Q: The target is Protein required for attachment to host cells, from Rhodobacterales: MKPVKTLILLASESRLRLCANAGVGKGVDEIAVRTIEEFDDISRRYADAPGQQRAAPGMAGHEFERPTSERRQKREDFATHVLEVTTEAFEAGGYDRLLIAAPPAMLGALRDEMSEKLKSVLLADLDKDLTKLPLADLPGHLEDIIAL

The starting design is an 88-residue minibinder: MSLKLKVYAVFARYEKQGYRIVLAAVGDTHIVFRIAKGNYVEVGNVWYVSKKKKWQYALKGEPLQESKDPLVLVDKLLKKLIKKLEAQ

Computed backbone of the complex, before any changes:
């Protein structure tokens, strides 16, 4: 029996947790935790643009959206960051498949930005926010999909 | 008829062929299922992409598949996964 390595992304609109399973019965290890505040602190054109509009001219038809679109923009920017961190971990760890759990709006943002490469290894996605779950409880939420 | 019931109708055609199929998750924007024969199991995942207003699935080494109808994708994906199960 070959062990299958699974990378598990748990995400919310403000947090990501990357977990790893090395095969059946091997349980779950947490390998990374990131928050949206850490992402905002590190950098971003949005934080670097004093009073500024958009940096993406191809979206000209939407440059007049104001405060209500700021929340969507932050979600989309965080989703891009989440996918960057996840892709790097997936390649570095030699995983065979990816599982994602996130609340509906965040899951939608992740799907919209996900590369074809990540999609090709996506075992399953769940529209649940599991980011606050103790690791010991995670297997019970995934048992219909994978044995941990 | 709900999406869940329509998905079960697609499953029924393959269960008559001797496969065991379990719907692992279904919601407004995703369908996850397991299909098994003997000790071999495959997982299928079909998801909605709102920017494209289409459903998708992807398999390693194959072009991305899209459709406005998720049931078309579930059926296509089941055929692909069955070939993998039979190659065991």
């Amino acid at each position: 029996m070959k062990p299958v390595k699974t990378l598990i992304l748990l995400a919310s609109e403000s947090r990501l947790r990357l977990c790893a399973n090395a095969g059946v019965g091997k349980g779950v290890d947490e390998i990374a935790v990131r928050t949206i505040e850490e992402f905002d602190d590190i950098s971003r054109r949005y934080a670097d643009a004093p009073g500024q509009q958009r940096a993406a001219p191809g979206m000209a038809g939407h440059e007049f959206e104001r405060p209500t679109s700021e929340r969507r923009q932050k979600r989309e920017d965080f989703a891009t960051h989440v996918l960057e961190v996840t892709t790097e971990a997936f390649e570095a760890g030699g995983y065979d498949r990816l599982l994602i759990a996130a609340p509906p709006a965040m899951l939608g943002a992740l799907r919209d930005e996900m590369s074809e490469k990540l999609k090709s290894v996506l075992l399953a996605d769940l529209d649940k926010d599991l980011t606050k779950l103790p690791l010991a409880d995670l297997p019970g939420h995934l048992e219909d999909i994978i044995a941990l | 008829m709900s999406l869940k019931l329509k998905v079960y109708a697609v499953f029924a055609r393959y269960e008559k062929q001797g496969y065991r199929i379990v719907l692992a998750a279904v919601g407004d924007t995703h369908i996850v299922f397991r299909i098994a024969k003997g000790n071999y199991v495959e997982v299928g995942n079909v998801w909605y992409v709102s920017k494209k207003k289409k459903w998708q699935y992807a398999l390693k080494g194959e072009p991305l598949q899209e459709s406005k109808d998720p049931l078309v994708l579930v059926d296509k994906l089941l055929k692909k996964l069955i070939k993998k199960l039979e190659a065991q």

Where do they meet?

A: The binder's strands and loops cover a target strand, A124 to L126, and the flanking L122, L123 and D127. The site also takes in helical target residues, including R111, D112, K119, S120, D144 and I145. Every structure and binding effect here comes from computation, not measurement.

Q: The binder's R34 rests against target D144 and hydrogen-bonds to its backbone, while N45 lies against target L123 and A124. Is a variant with R34K and N45Q predicted to retain less affinity than the start?

A: Yes, far less, and no reliable bound arrangement emerges. Lysine may miss arginine's contacts, or the longer glutamine may fit poorly, but the two swaps cannot be judged separately.

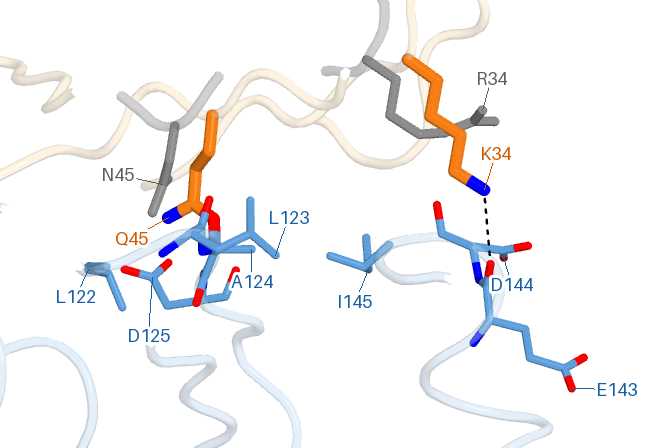
Binder swaps R34K and N45Q with target L123, A124 and D144, showing old side chains in gray, new ones in orange and target residues in blue. Here and below, any dashes link polar atoms that lie close in one sampled model; the text follows the consensus of the predictions, so the two can differ.

Q: The binder's Y48 only grazes target R111. Does Y48F weaken predicted binding?

A: No, it is about unchanged. Phenylalanine grazes R111 too, suggesting that the hydroxyl adds little. The start remains the best design so far.

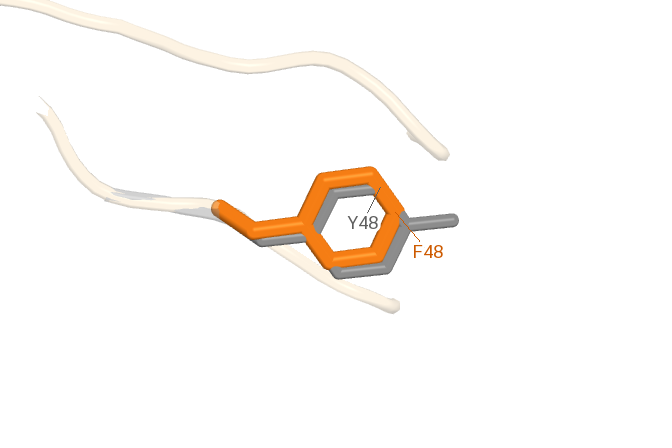
Binder swap Y48F, with no target residue near enough to draw.

Q: The binder's A58 sits against target K119 and S120. Does A58I, together with R34A at the D144 contact, weaken or strengthen the modelled grip?

A: It weakens it greatly, leaving the binder's placement uncertain. Alanine cannot reach as arginine does, and isoleucine may crowd the target helix. Either could be responsible.

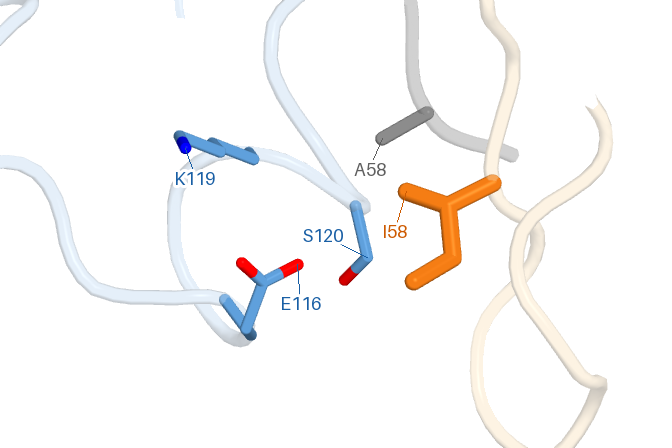
Binder swap A58I with target E116, K119 and S120.

Q: The binder's Q56 hydrogen-bonds to target K119, and K60 just brushes target S120. Is Q56S with K60A a predicted improvement or regression?

A: A large regression, with no dependable model of the complex. Serine may be too short to reach K119, though losing the binder's lysine could also matter.

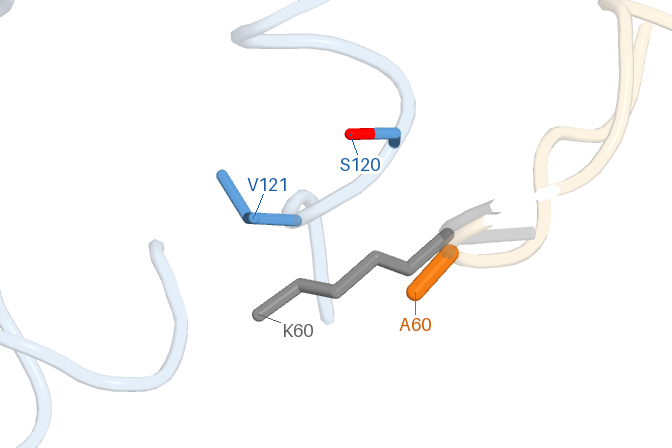
Binder swap K60A, laid onto the earlier design's pose, with target S120 and V121.

Q: The binder's loop residue L59 hardly meets target S120. Explain what L59N does to computed binding.

A: It leaves it about the same and is not kept. Asparagine makes equally faint contact, so leucine's hydrophobic surface seems dispensable.

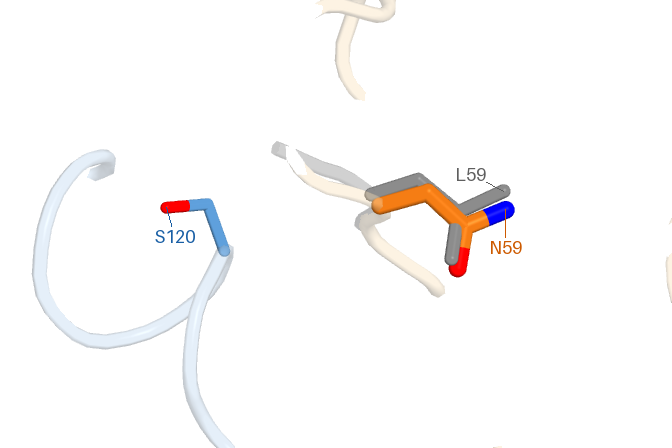
Binder swap L59N with target S120.

Q: The binder's S50 hydrogen-bonds to target D112 through both backbone and side chain. Imagine S50D combined with Q56Y, which replaces the partner of target K119. How would predicted affinity compare?

A: It is much lower, and the binder has no clear placement. Aspartate may repel D112, and tyrosine may not reproduce glutamine's bond, but neither effect is isolated.

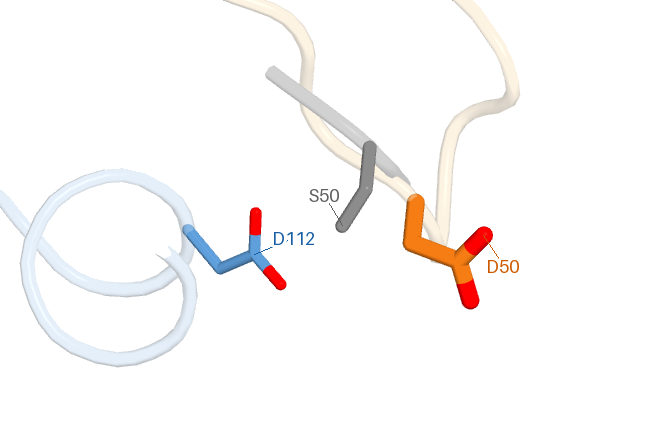
Binder swap S50D with target D112.

Q: Back at the binder's L59, which skims target S120, does the L59F variant retain less predicted affinity than the start?

A: Yes, less, and its contacts cannot be assigned with confidence. Since asparagine is tolerated, the trouble may be fitting a bulky ring into this loop.

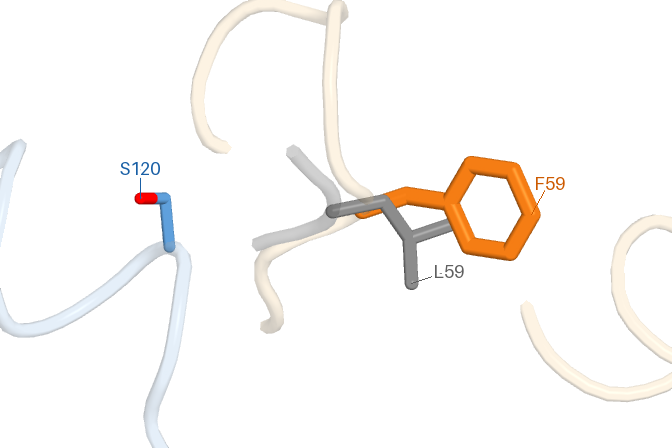
Binder swap L59F with target S120.

Q: H30, on the binder's second strand, leans on target D127. Does H30T make this a weaker binder in the predictions?

A: No, a much stronger one, and it becomes the best design so far. T30 hydrogen-bonds to both the backbone and side chain of target D125, although binder N45 loses its packing against L123. The short, hydroxyl-bearing threonine favors strands and probably fits more neatly beside the target's strand.

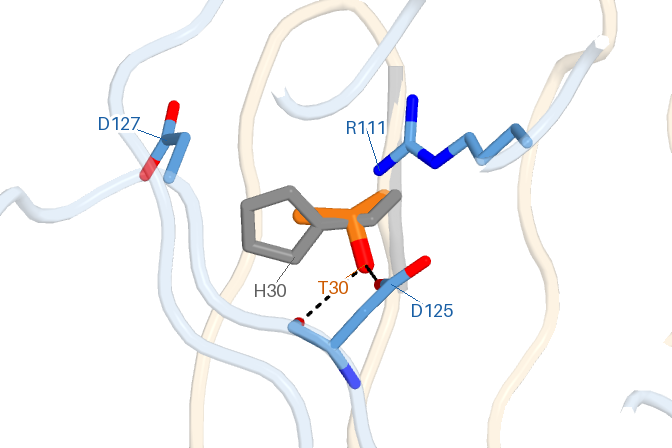
Binder swap H30T with target R111, D125 and D127.

Q: The binder's W47 nestles against target R111, K119 and L122. With T30 carried forward, does W47Q weaken or strengthen the expected grip?

A: It weakens it sharply, and no convincing complex remains. Tryptophan's broad ring can cover leucine and the hydrocarbon stems of arginine and lysine, which the smaller, polar glutamine probably cannot.

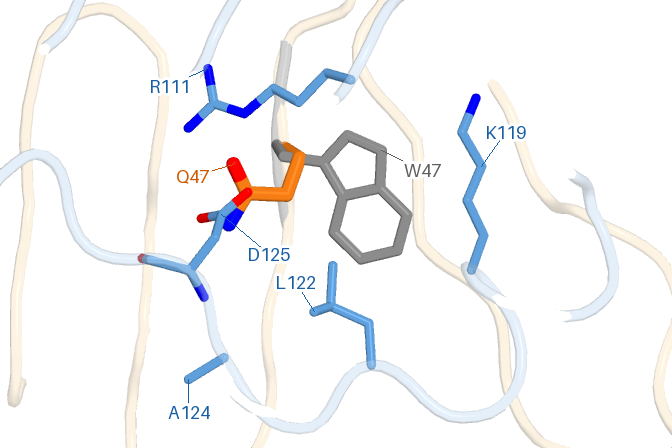
Binder swap W47Q, overlaid on the earlier design's pose, with target R111, K119 and L122.

Q: The binder's loop residue T29 hydrogen-bonds to target R111 through backbone and side chain. For predicted binding, is T29E an improvement or a regression?

A: Neither; it performs on par and is not kept. E29 retains the backbone bond and forms a salt bridge with R111, while binder V49 gains packing against target D112. Trading one polar contact for another may gain little when water competes for both.

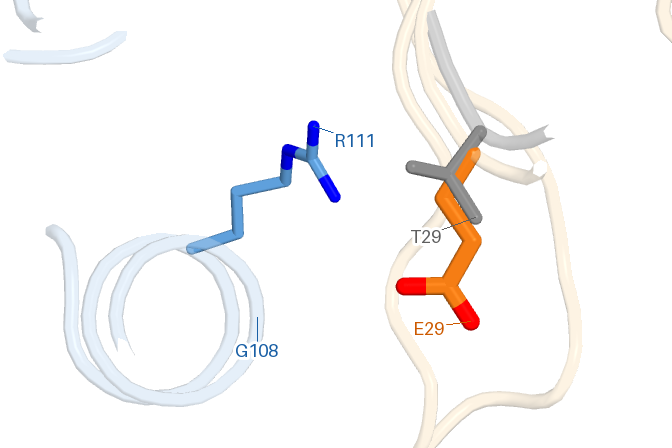
Binder swap T29E with target G108 and R111.

Q: G27, on the binder's first strand, has no lasting target contact. Explain what G27S does to modelled binding.

A: It enhances it, so S27 joins T30 in the best design so far. Serine hydrogen-bonds to target D127, while T30 exchanges its bonds to D125 for one to target R111. The gain may come from the added hydroxyl, the rearranged bonds or a stiffer strand.

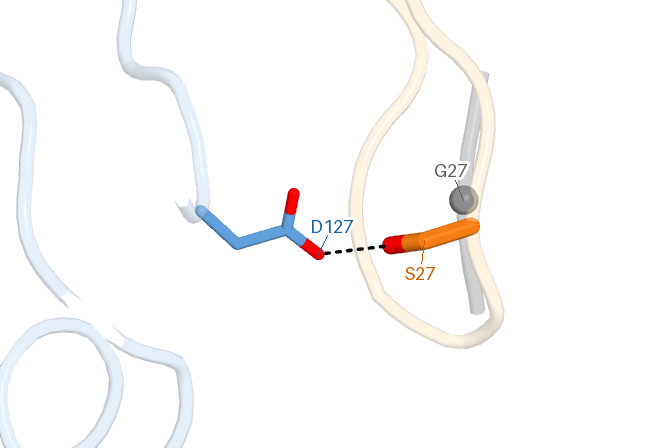
Binder swap G27S with target D127.

Q: Imagine a version differing only by T30D, replacing the threonine now bonded to target R111. How would its computed affinity compare?

A: It is far lower, with no trustworthy bound structure. Aspartate might seem a good partner for arginine, but target D125 and D127 are also close and probably repel it.

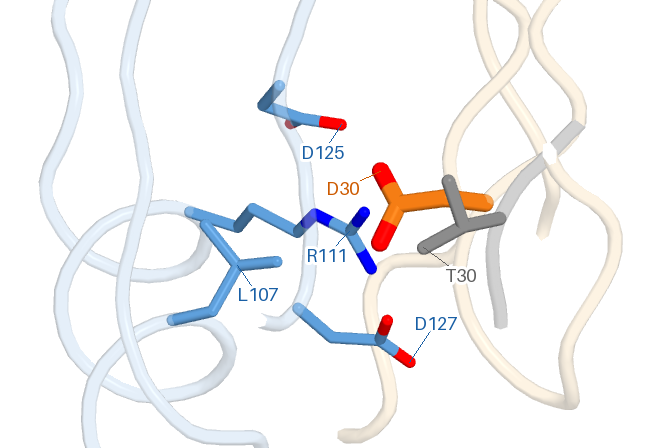
Binder swap T30D, placed on the earlier design's pose, with target R111, D125 and D127.

Q: V43, on the binder's third strand, presses against target L123. Is the V43A variant expected to retain less affinity than the best design so far?

A: Yes, far less. Alanine scarcely reaches L123. Binder V32 also loses its packing against target I145, as does R34 against D144, although A58 gains some against S120. Removing two methyl groups seems to loosen a whole hydrophobic patch.

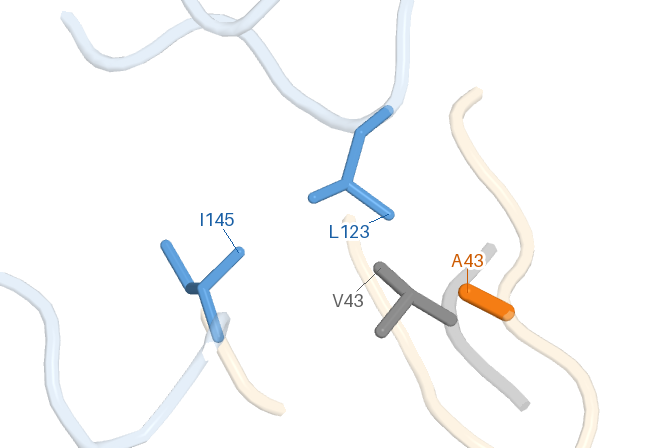
Binder swap V43A with target L123 and I145.

Q: The binder's V26 makes no consistent contact with the target. Does V26I weaken predicted binding?

A: No, it is essentially unchanged, and valine stays. Isoleucine makes no steady contact either, which probably explains why the extra carbon matters so little.

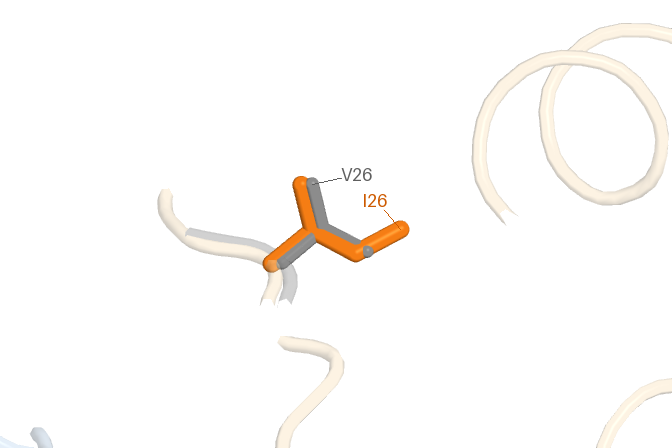
Binder swap V26I, with no target residue within drawing distance.

Q: The binder's A24 lies against target D144, and N45 against target A124. Does A24I with N45D weaken or strengthen the computed grip?

A: It weakens it severely, and the binding position becomes doubtful. Isoleucine may overfill a small space, or aspartate may bury a charge against the target strand. The pair does not reveal which.

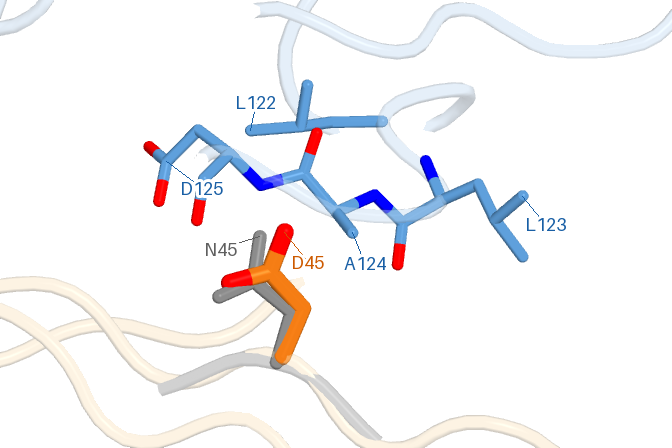
Binder swap N45D, laid onto the earlier design's pose, with target L123, A124 and D125.

Q: The binder's V41 has no stable target contact, and L59 only brushes target S120. Is V41Y with L59Q a predicted improvement or regression?

A: An improvement, and both swaps enter the best design so far. Y41 lightly touches target I145, I146 and A147, while Q59 still only brushes S120. Tyrosine may extend the hydrophobic patch, but such faint contacts do not really explain the gain, and neither swap can take sole credit.

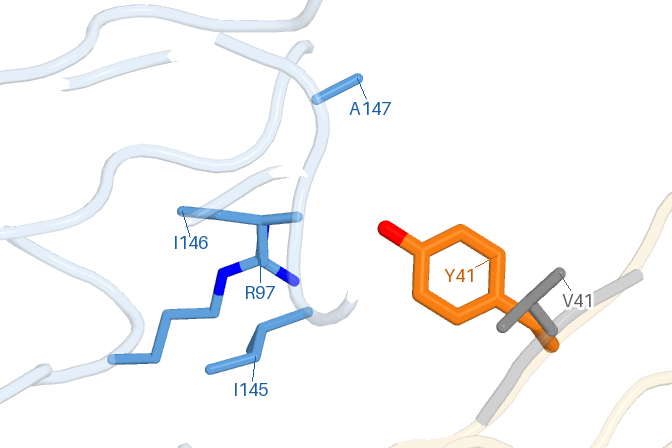
Binder swap V41Y with target R97, I145, I146 and A147.

Q: In this design, the binder's V49 only skims target R111, D112 and K119. Explain what V49S does to predicted binding.

A: It impairs it. Serine keeps only a faint contact with D112, and binder K51 loses its salt bridge to target E113, although binder V22 gains packing against D144. Valine may brace the strand's end and so position the following loop.

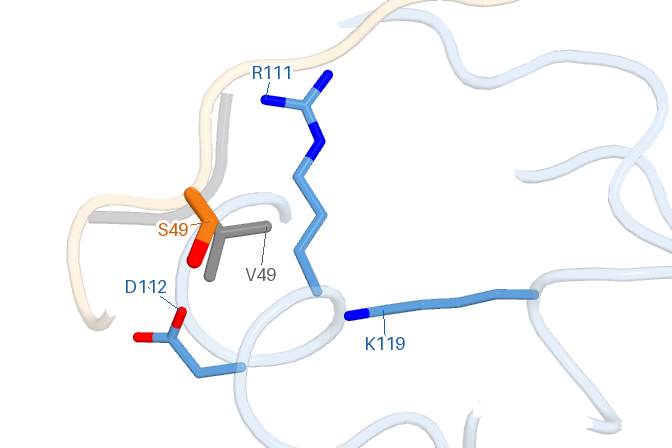
Binder swap V49S with target R111, D112 and K119.

Q: Imagine T30D in the design carrying Y41 and Q59, where binder T30 still hydrogen-bonds to target R111. How would expected affinity compare?

A: Again it is far lower, with no credible bound arrangement. Repulsion from target D125 and D127 remains the likely reason.

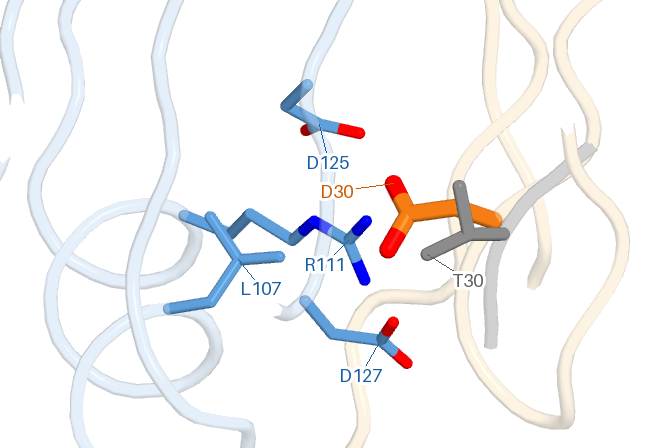
Binder swap T30D, overlaid on the earlier design's pose, with target L107, R111, D125 and D127.

Q: Which design ranks highest overall?

A: The one carrying G27S, H30T, V41Y and L59Q. Its predicted binding is far better than the start's, and its interface is modelled with confidence.

Its sequence is: MSLKLKVYAVFARYEKQGYRIVLAAVSDTTIVFRIAKGNYYEVGNVWYVSKKKKWQYAQKGEPLQESKDPLVLVDKLLKKLIKKLEAQ

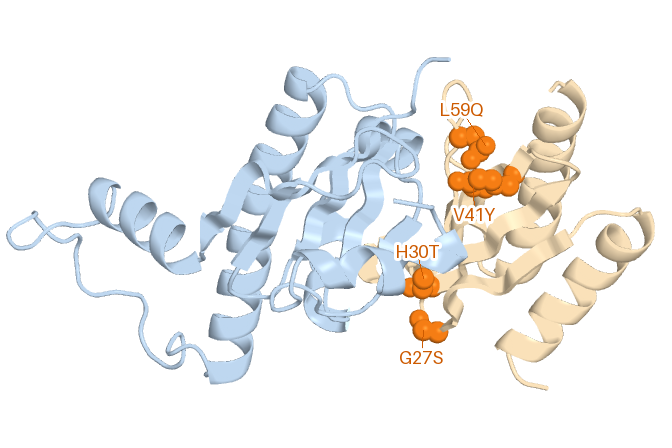
The whole final complex, with the target in pale blue, the binder in pale orange and side chains that differ from the start as orange spheres.

Q: What does this target want from a binder?

A: The predictions favor a well-filled hydrophobic center: a broad aromatic at binder position 47 against target R111, K119 and L122, and valine-sized side chains at 32 and 43 over target L123, A124 and I145. Beside it, they favor small, neutral hydrogen-bonding residues, with S27 meeting target D127 and T30 meeting R111. Position 29 can engage R111 with either threonine or glutamate. At the edges, valine is preferred to serine at 49, and Y41 and Q59 are favored as a pair.

They also support keeping binder A24 and R34 against target D144, N45 against A124, Q56 and A58 against K119, and S50 in its loop, though that evidence comes only from paired swaps. They argue against aspartate at binder position 30 beside the target's own aspartates, a bulky ring at 59, and shrinking the hydrophobic side chains at 43 and 47.